Engineer: The target is a DUF1844 domain-containing protein from Rhodopirellula bahusiensis, possibly just one domain of it.

Target sequence: MEQIEEMGSKITTAFASGKPNDAHGELHEIGHLIECLPELAKKADLSSEQQDTVSEATEALMNAFGELDNTLHGGEEVDVDIVFEKISTQLKTLQPML

Our starting design is an 85-residue minibinder: MSRQNRLKRLFVRRLARFLYRIIPESKNPEHRARYRRMIDELDRLLESGRPLTDAELLAILIEFFLNFIRYLTDAARRRRRRRSQ

Here is the predicted structure of the unmutated complex.
């Protein structure tokens, strides 16, 4: 199955449109990369419990990046340090699994 | 080298290029050091010539996301400084 090929294409495409000073573009590209995590965890042959952990972290990351994207688009100002800490905590939860 | 491995290596190269591009935008020395450290790690993986596993790609993505958060923190602090002046 060419799932890895498809994932590589999605990731490459996400970066092709990035601009150096456009945090909005980077957030959209990150969303595409986050969406790849559950499939990659499956392809990496992680256990079912580990795959569930990745899926839960992926949902939390998508929600947190959504909050950040809303703030950067002129939504209500939130303390971005709190949002960043939530995202960092989710990512650090994933690292020991590797 | 398989087509899948070529795509993984292309992706890893683009992550390294992004990290290299953002170094001058950061005034945080710790963040710049972490970007450089990851660039060096990615270069070593690419120079090894061996195929990248899916587990390695997953680990690379997680470390990249941590650096991307550092980048966004730098950008948010620049925005705050302009507003306070």
């Amino acid at each position: 199955m060419e799932q890895i090929e498809e994932m590589g294409s999605k990731i490459t495409t996400a970066f092709a449109s990035g601009k150096p000073n456009d945090a909005h573009g980077e957030l959209h590209e990150i969303g595409h990369l986050i969406e790849c995590l559950p499939e990659l965890a499956k392809k990496a042959d992680l256990s079912s419990e580990q795959q569930d952990t990745v899926s839960e972290a992926t949902e939390a990351l998508m929600n947190a990046f959504g909050e950040l994207d809303n703030t950067l688009h002129g939504g209500e100002e939130v303390d971005v340090d709190i949002v960043f800490e939530k995202i960092s905590t989710q990512l650090k939860t994933l690292q020991p699994m590797l | 080298m398989s087509r899948q491995n070529r795509l993984k290596r292309l992706f890893v190269r683009r992550l390294a290029r992004f990290l290299y591009r953002i170094i001058p935008e950061s005034k945080n020395p710790e963040h710049r050091a972490r970007y450089r450290r990851m660039i060096d790690e990615l270069d070593r993986l690419l120079e090894s010539g061996r195929p990248l596993t899916d587990a390695e790609l997953l680990a690379i993505l997680i470390e990249f996301f941590l650096n991307f958060i550092r980048y966004l923190t730098d950008a948010a602090r620049r925005r705050r400084r302009r507003r306070s002046q």

What is the site like?

Analyst: It is mostly helical, with a hydrophobic stretch that includes target I30, L33, L37, F84 and L91, and charged residues such as E5 and D81 around it. The binder meets it with its first and third helices. Every structure and outcome here is a model's prediction, untested by experiment.

Engineer: Does F11I strengthen or weaken the complex?

Analyst: It is predicted to strengthen it. In the binder's first helix, F11 rests against target I11 and L33, while the isoleucine has no lasting contact. In the third helix, binder L58 gains target L46 and binder L72 gains target F65, though binder F65 loses target L91. Removing the bulky ring may let that helix settle differently. This variant becomes the incumbent, the design to beat.

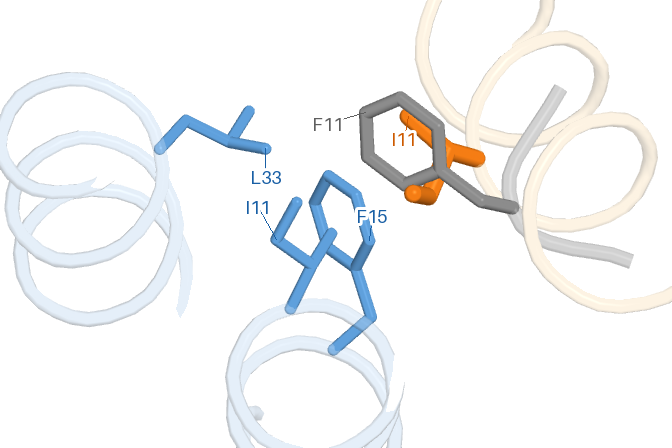
Binder F11I near target I11, F15 and L33, with the old side chain gray, the new one orange and target residues blue. Throughout, dashed lines are the polar contacts of just the one model drawn; the text follows the consensus of the predictions, so the two can differ.

Engineer: If we introduced I22M/L61I/T73K, should we expect the binder to improve?

Analyst: No, expect no meaningful change. Position 22 stays off the target. In the third helix, I61 keeps target L37 but loses L33, while K73 lies against target F84 and forms a salt bridge with E85, where threonine only grazed the surface. Gains and losses may cancel, and the incumbent stays.

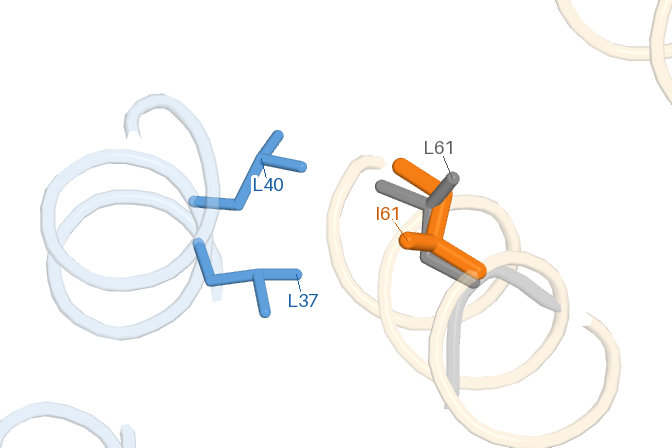
Binder L61I beside target L37 and L40, with the old binder laid onto the new pose.

Engineer: Can A75M be regarded as beneficial for engaging the target?

Analyst: No, it is predicted to be inconsequential. Neither side chain at this third-helix position holds a contact with the target, so the extra hydrophobic length seems to have nothing to cover. It is not kept.

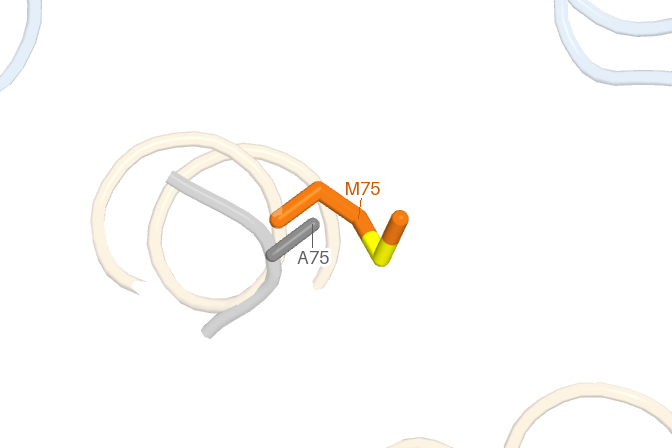
Binder A75M, with no target residue close enough to be drawn.

Engineer: Would Q4E/R83A strengthen the binder's grip?

Analyst: No, predicted binding stays roughly where it was. Near the binder's N-terminus, Q4 only brushes target M1, whereas E4 touches I4 and pairs with K43. At the other end, A83 gives up arginine's salt bridge to target E77. Trading one charge pair for another plausibly nets little, and neither edit is kept.

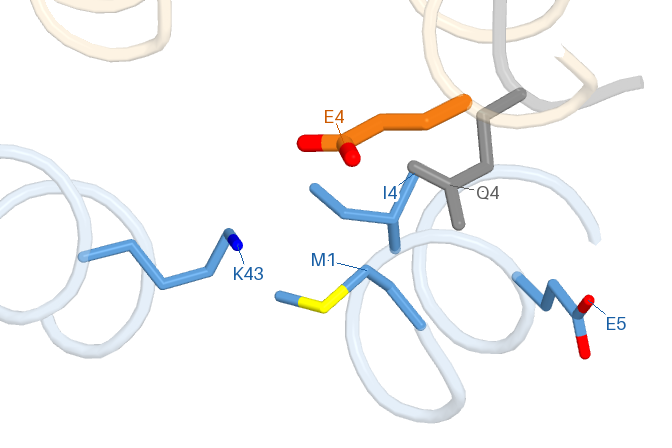
Binder Q4E among target M1, I4, E5 and K43.

Engineer: Does I62T/F65V help or harm the complex?

Analyst: It is predicted to harm it severely, leaving no reliable bound arrangement. In the incumbent, I62 covers target L91, L94 and L98, and binder F65 covers target L33, I34 and L37. Threonine brings a hydroxyl into oily surroundings and valine has much less reach, so the middle of the third helix probably loses its hold. Either edit or both could be responsible, and both are dropped.

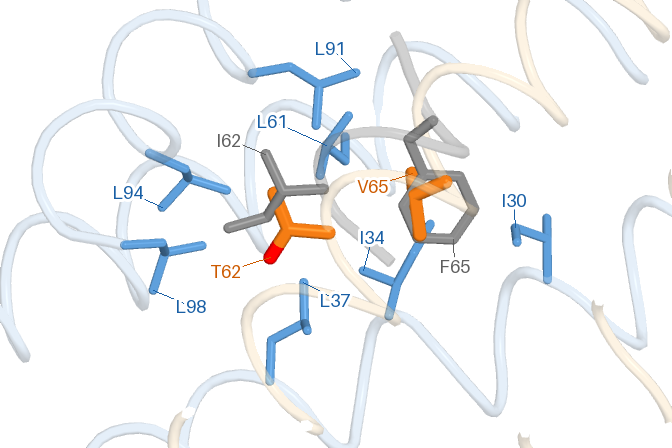
Binder F65V and I62T near target I30, I34, L37, L91, L94 and L98.

Engineer: With L58F, should we expect improvement?

Analyst: No, expect much the same. Early in the third helix, L58 sits among target L40, A41, L46 and L98. Phenylalanine loses L98 but adds L37, V54 and L94. The pocket apparently accepts a ring without rewarding it, so leucine stays.

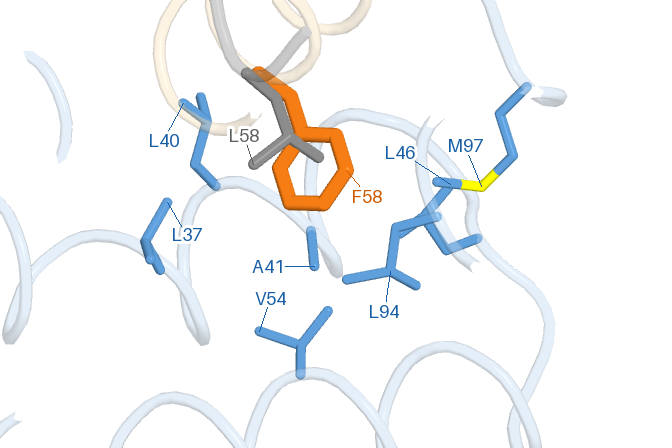
Binder L58F among target L37, L40, A41, L46, V54 and L94.

Engineer: Can F65L be considered beneficial?

Analyst: No, it is inconsequential in the predictions. Leucine keeps target L33 and I34 and exchanges L37 for I30. The binder shifts, gaining contacts with target I4 and F15 while its L66 leaves target K92 and Q95. A sizeable aliphatic side chain seems able to replace the ring, but the incumbent stands.

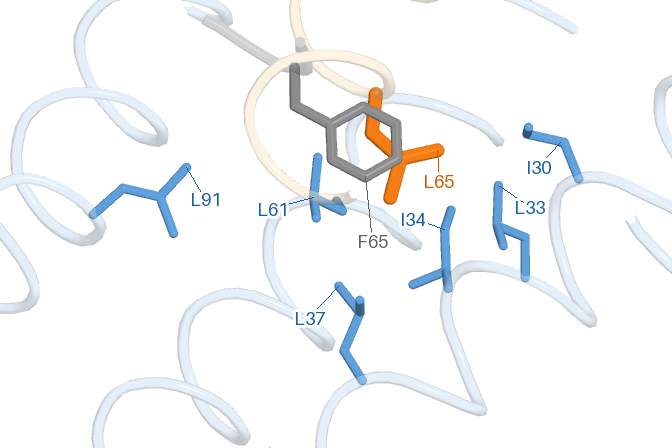
Binder F65L near target I30, L33, I34, L37 and L91.

Engineer: Would L58A tighten the hold on the target?

Analyst: No, it weakens the predicted hold. Alanine retains only target L40, losing A41, L46 and L98, and the distant salt bridge between binder R83 and target E77 also goes. Leucine and phenylalanine both fill this pocket, while a methyl group probably leaves it too empty. The edit is discarded.

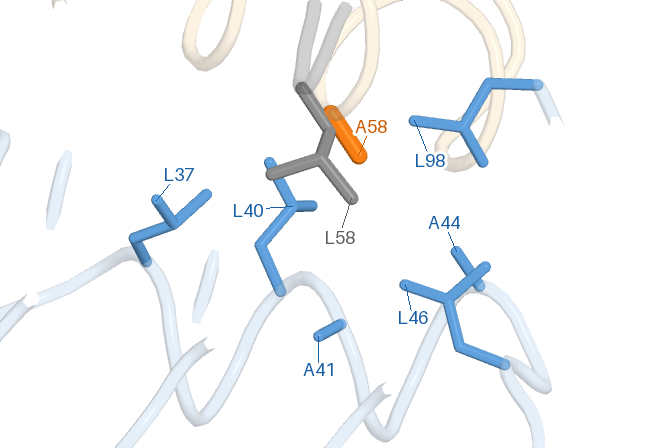
Binder L58A near target L37, L40, A41, A44, L46 and L98.

Engineer: Does I11M/L66A strengthen or weaken the complex?

Analyst: It weakens the modelled complex. M11 finds target T12, but in the third helix, L66 spans target S88, L91, K92 and Q95, and alanine hardly reaches even L91. That lost coverage is a plausible cause, although methionine may contribute. Neither is kept.

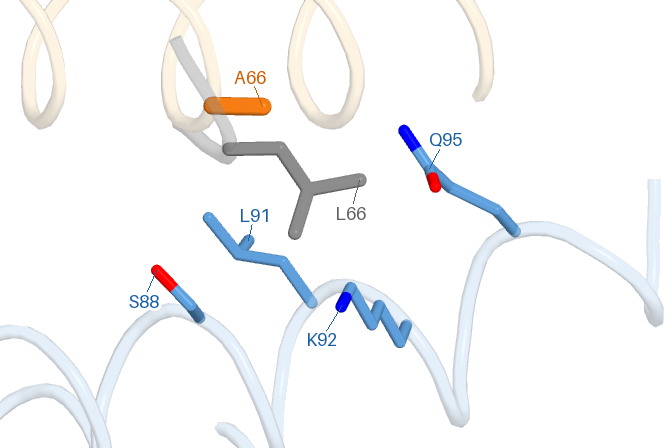
Binder L66A facing target S88, L91, K92 and Q95.

Engineer: If we made Q4F/I11L/L61A, should the binder improve?

Analyst: No, expect a steep decline, with no trustworthy docking. Binder Q4 and I11 have little contact to lose, whereas L61 lies against target L33 and L37. Alanine could leave a gap there, but the two first-helix edits cannot be cleared. The incumbent stays.

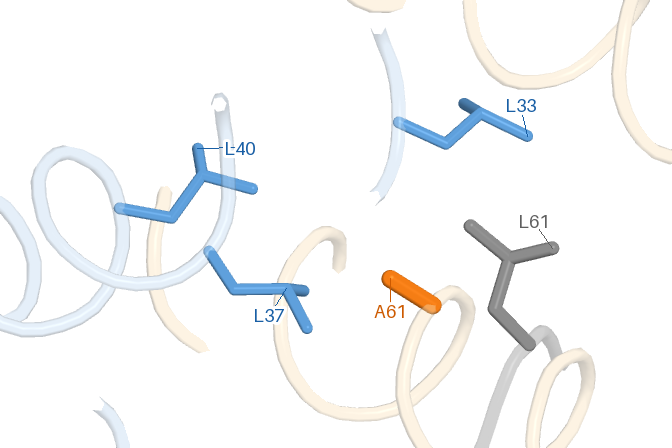
Binder L61A near target L33, L37 and L40.

Engineer: Is I69L/T73K beneficial for engaging the target?

Analyst: Yes, it is predicted to be. Farther along the third helix, L69 keeps isoleucine's contacts with target F84 and I87 and adds S88. K73 rests on F84, which threonine scarcely reached, presumably using the hydrocarbon part of its side chain. The first helix gains target M1, M7 and I11, while binder L66 loses S88, K92 and Q95. T73K also appeared in a neutral variant, but neither edit is seen alone, so the credit is shared. Both enter the incumbent.

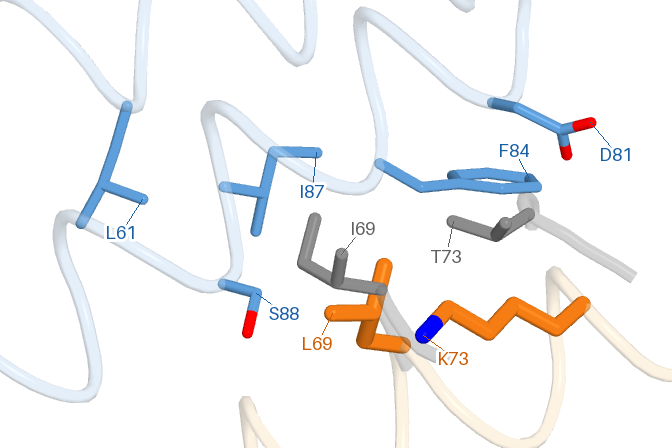
Binder I69L and T73K near target D81, F84, I87 and S88.

Engineer: Would L7M/L57W/L58I strengthen the grip?

Analyst: No, the predicted grip is far weaker, and the binder has no dependable placement. In the incumbent, L7 touches target I4 and E5, L57 touches L40, and L58 fills its pocket. Tryptophan's bulk or isoleucine's branching near the backbone might disrupt the fit around target L40, though methionine may matter too. All are dropped.

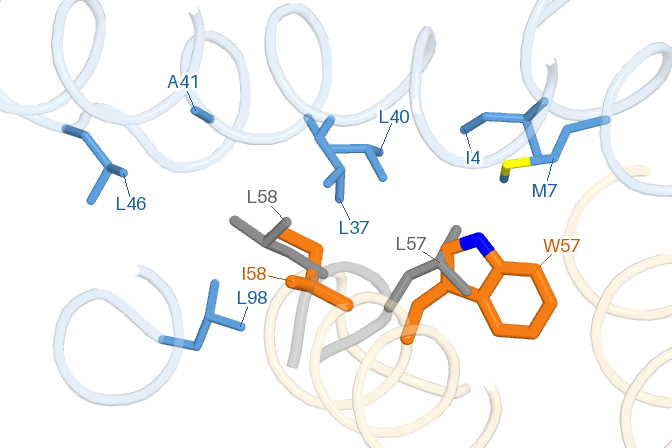
Binder L58I and L57W near target I4, M7, L37, L40, A41 and L46.

Engineer: Does A76V make the complex stronger or weaker?

Analyst: Neither, by prediction. Late in the third helix, A76 already touches target F84, and valine adds V80. Extra contact at this margin seems worth little, so alanine stays.

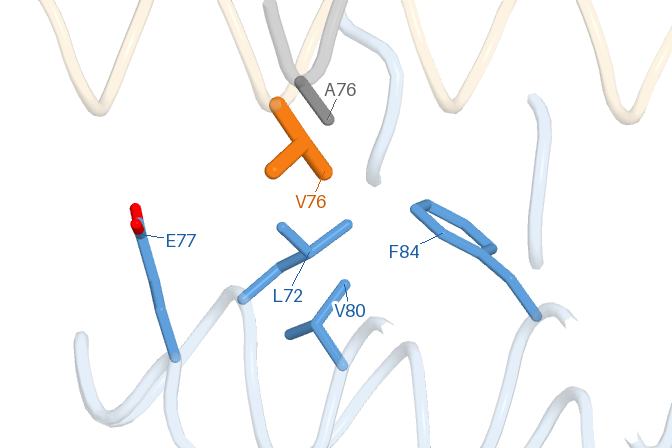
Binder A76V near target L72, E77, V80 and F84.

Engineer: Should we expect an improvement from F18Y/A59T/A76I?

Analyst: No, expect a decline. In the first helix, F18 lies against target F15 and E26, while tyrosine keeps no stable contact. T59 and I76 retain target L98 and F84, respectively, but binder R80 loses its salt bridge to target D81. Tyrosine's hydroxyl may suit its surroundings poorly, though this variant cannot separate the edits. None is kept.

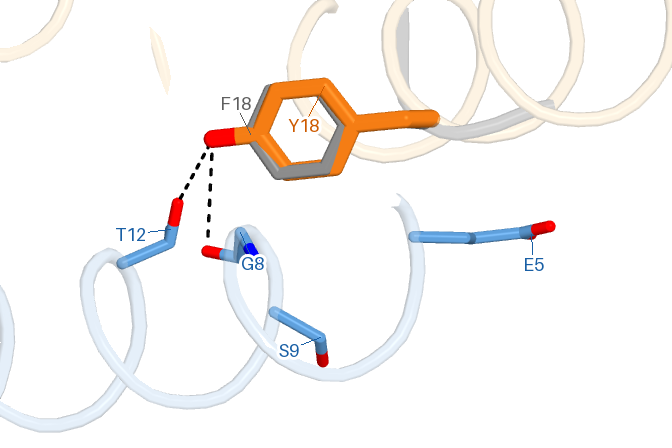
Binder F18Y near target E5, G8, S9 and T12, with the old binder laid onto the new pose.

Engineer: Can F65L/R79A/R83A be regarded as beneficial?

Analyst: Yes, the predictions favor it. Binder L65 keeps target I30, L33, I34 and L91 but loses L37. The two arginines, near the binder's C-terminus, only skim the target, and the alanines have no regular contact. Binder L61 and F64 gain target L33, and binder R14 hydrogen-bonds to the backbone of target T12. F65L alone was neutral in an earlier incumbent, so the gain may depend on the arginine removals or the changed background. All three edits carry forward.

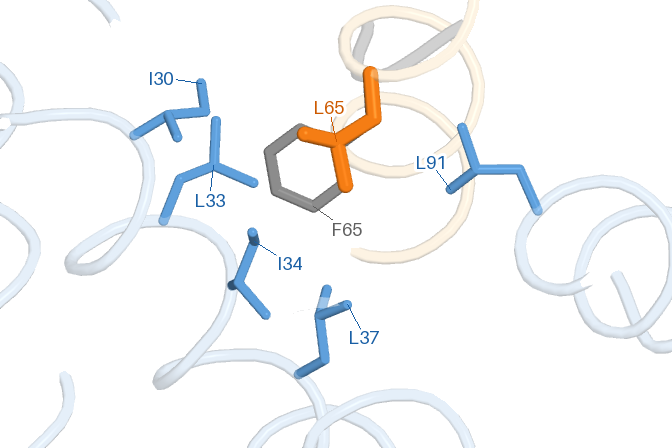
Binder F65L among target I30, L33, I34, L37 and L91.

Engineer: Would I22T improve the grip?

Analyst: No, predicted binding hardly moves. In the first helix, I22 has no lasting target contact, and threonine just brushes target P20. Like methionine earlier, it seems too peripheral to matter, and it is not kept.

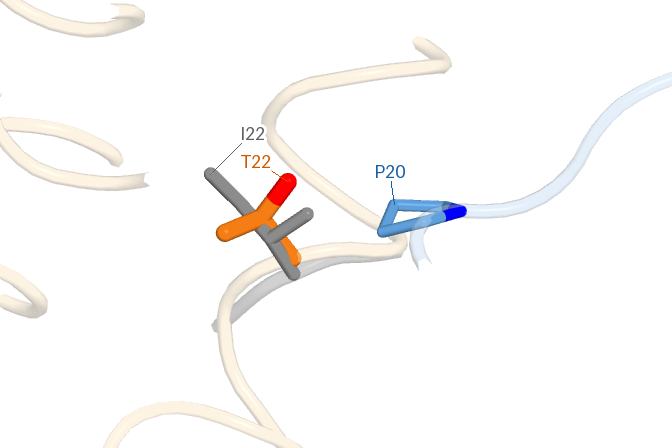
Binder I22T beside target P20.

Engineer: Does E25Q/A59Q/F68L strengthen or weaken the complex?

Analyst: It is predicted to weaken it. Q25 loses glutamate's contact with target P20, and Q59 still touches L98. In the third helix, F68 spans target E26, L27, I30 and F65, but leucine keeps only I30 and picks up F15. The binder shifts, and its R14 loses the hydrogen bond. Losing the broad ring is a plausible cause, though unproven. The incumbent stays.

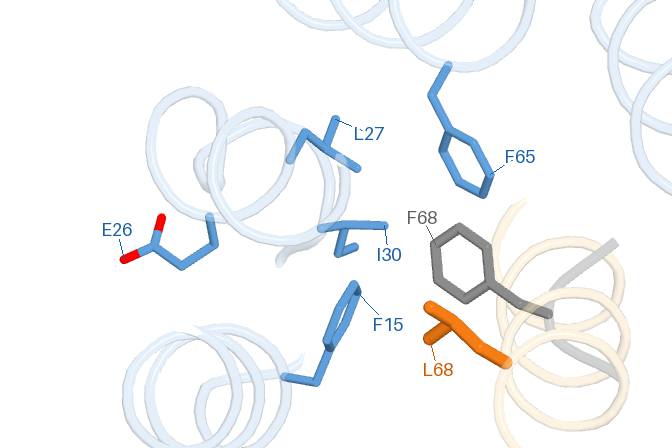
Binder F68L among target F15, E26, L27, I30 and F65.

Engineer: If we introduced F18M, should we expect a better binder?

Analyst: No, expect a worse one. Methionine keeps target E26 but loses F15, as does binder F64. Binder R14 swaps its hydrogen bond to target T12 for a salt bridge with E29. Since tyrosine also lost F15, a plain aromatic ring seems the best fit here, and phenylalanine stays.

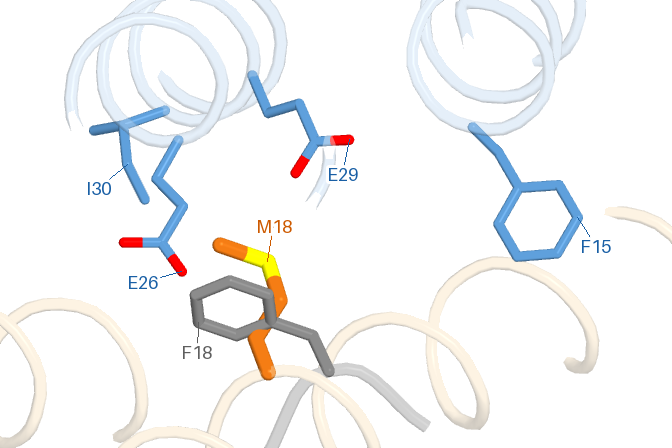
Binder F18M near target F15, E26, E29 and I30.

Engineer: Is E25Q beneficial on its own?

Analyst: No, it is predicted to be inconsequential and is not kept. The first-helix contact with target P20 disappears at no evident cost. That suggests the decline with E25Q/A59Q/F68L owes more to the other two edits.

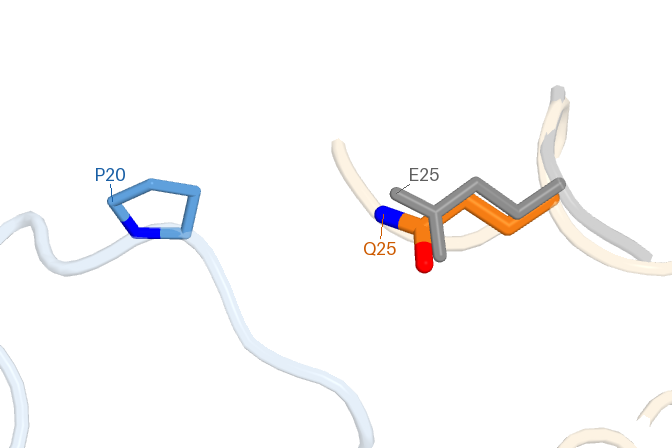
Binder E25Q beside target P20.

Engineer: Which design comes out best overall?

Analyst: The one carrying F11I/F65L/I69L/T73K/R79A/R83A. It is predicted to be far better than the start, with a confidently modelled interface.

Its sequence is: MSRQNRLKRLIVRRLARFLYRIIPESKNPEHRARYRRMIDELDRLLESGRPLTDAELLAILIEFLLNFLRYLKDAARRARRRASQ

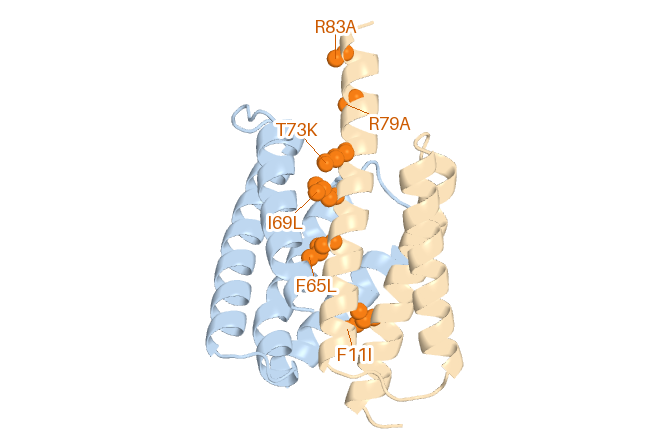
The whole final complex, with the target pale blue, the binder pale orange and side chains that differ from the start as orange spheres.

Engineer: What does this target want from a binder?

Analyst: The predictions favor a continuous hydrophobic face on the binder's third helix. Position 58 needs a pocket-filling side chain, leucine or phenylalanine, beside target L40 and A41. Binder L61, I62, L66 and either leucine or phenylalanine at 65 cover the stretch from target I30 and L33 to L91 and L98. F68 spans target L27 and I30, and L69 with K73 is favored around target F84, although most of these third-helix preferences rest on combined edits.

In the first helix, the predictions favor isoleucine over phenylalanine at 11, and phenylalanine at 18 against target F15. They disfavor alanine at 58, methionine at 18, and combinations that make the central hydrophobic side chains much smaller or polar, or that may crowd target L40. The edits tried at binder 22, 25 and 75 change little, and added contacts or salt bridges at the margins bring no predicted gain by themselves.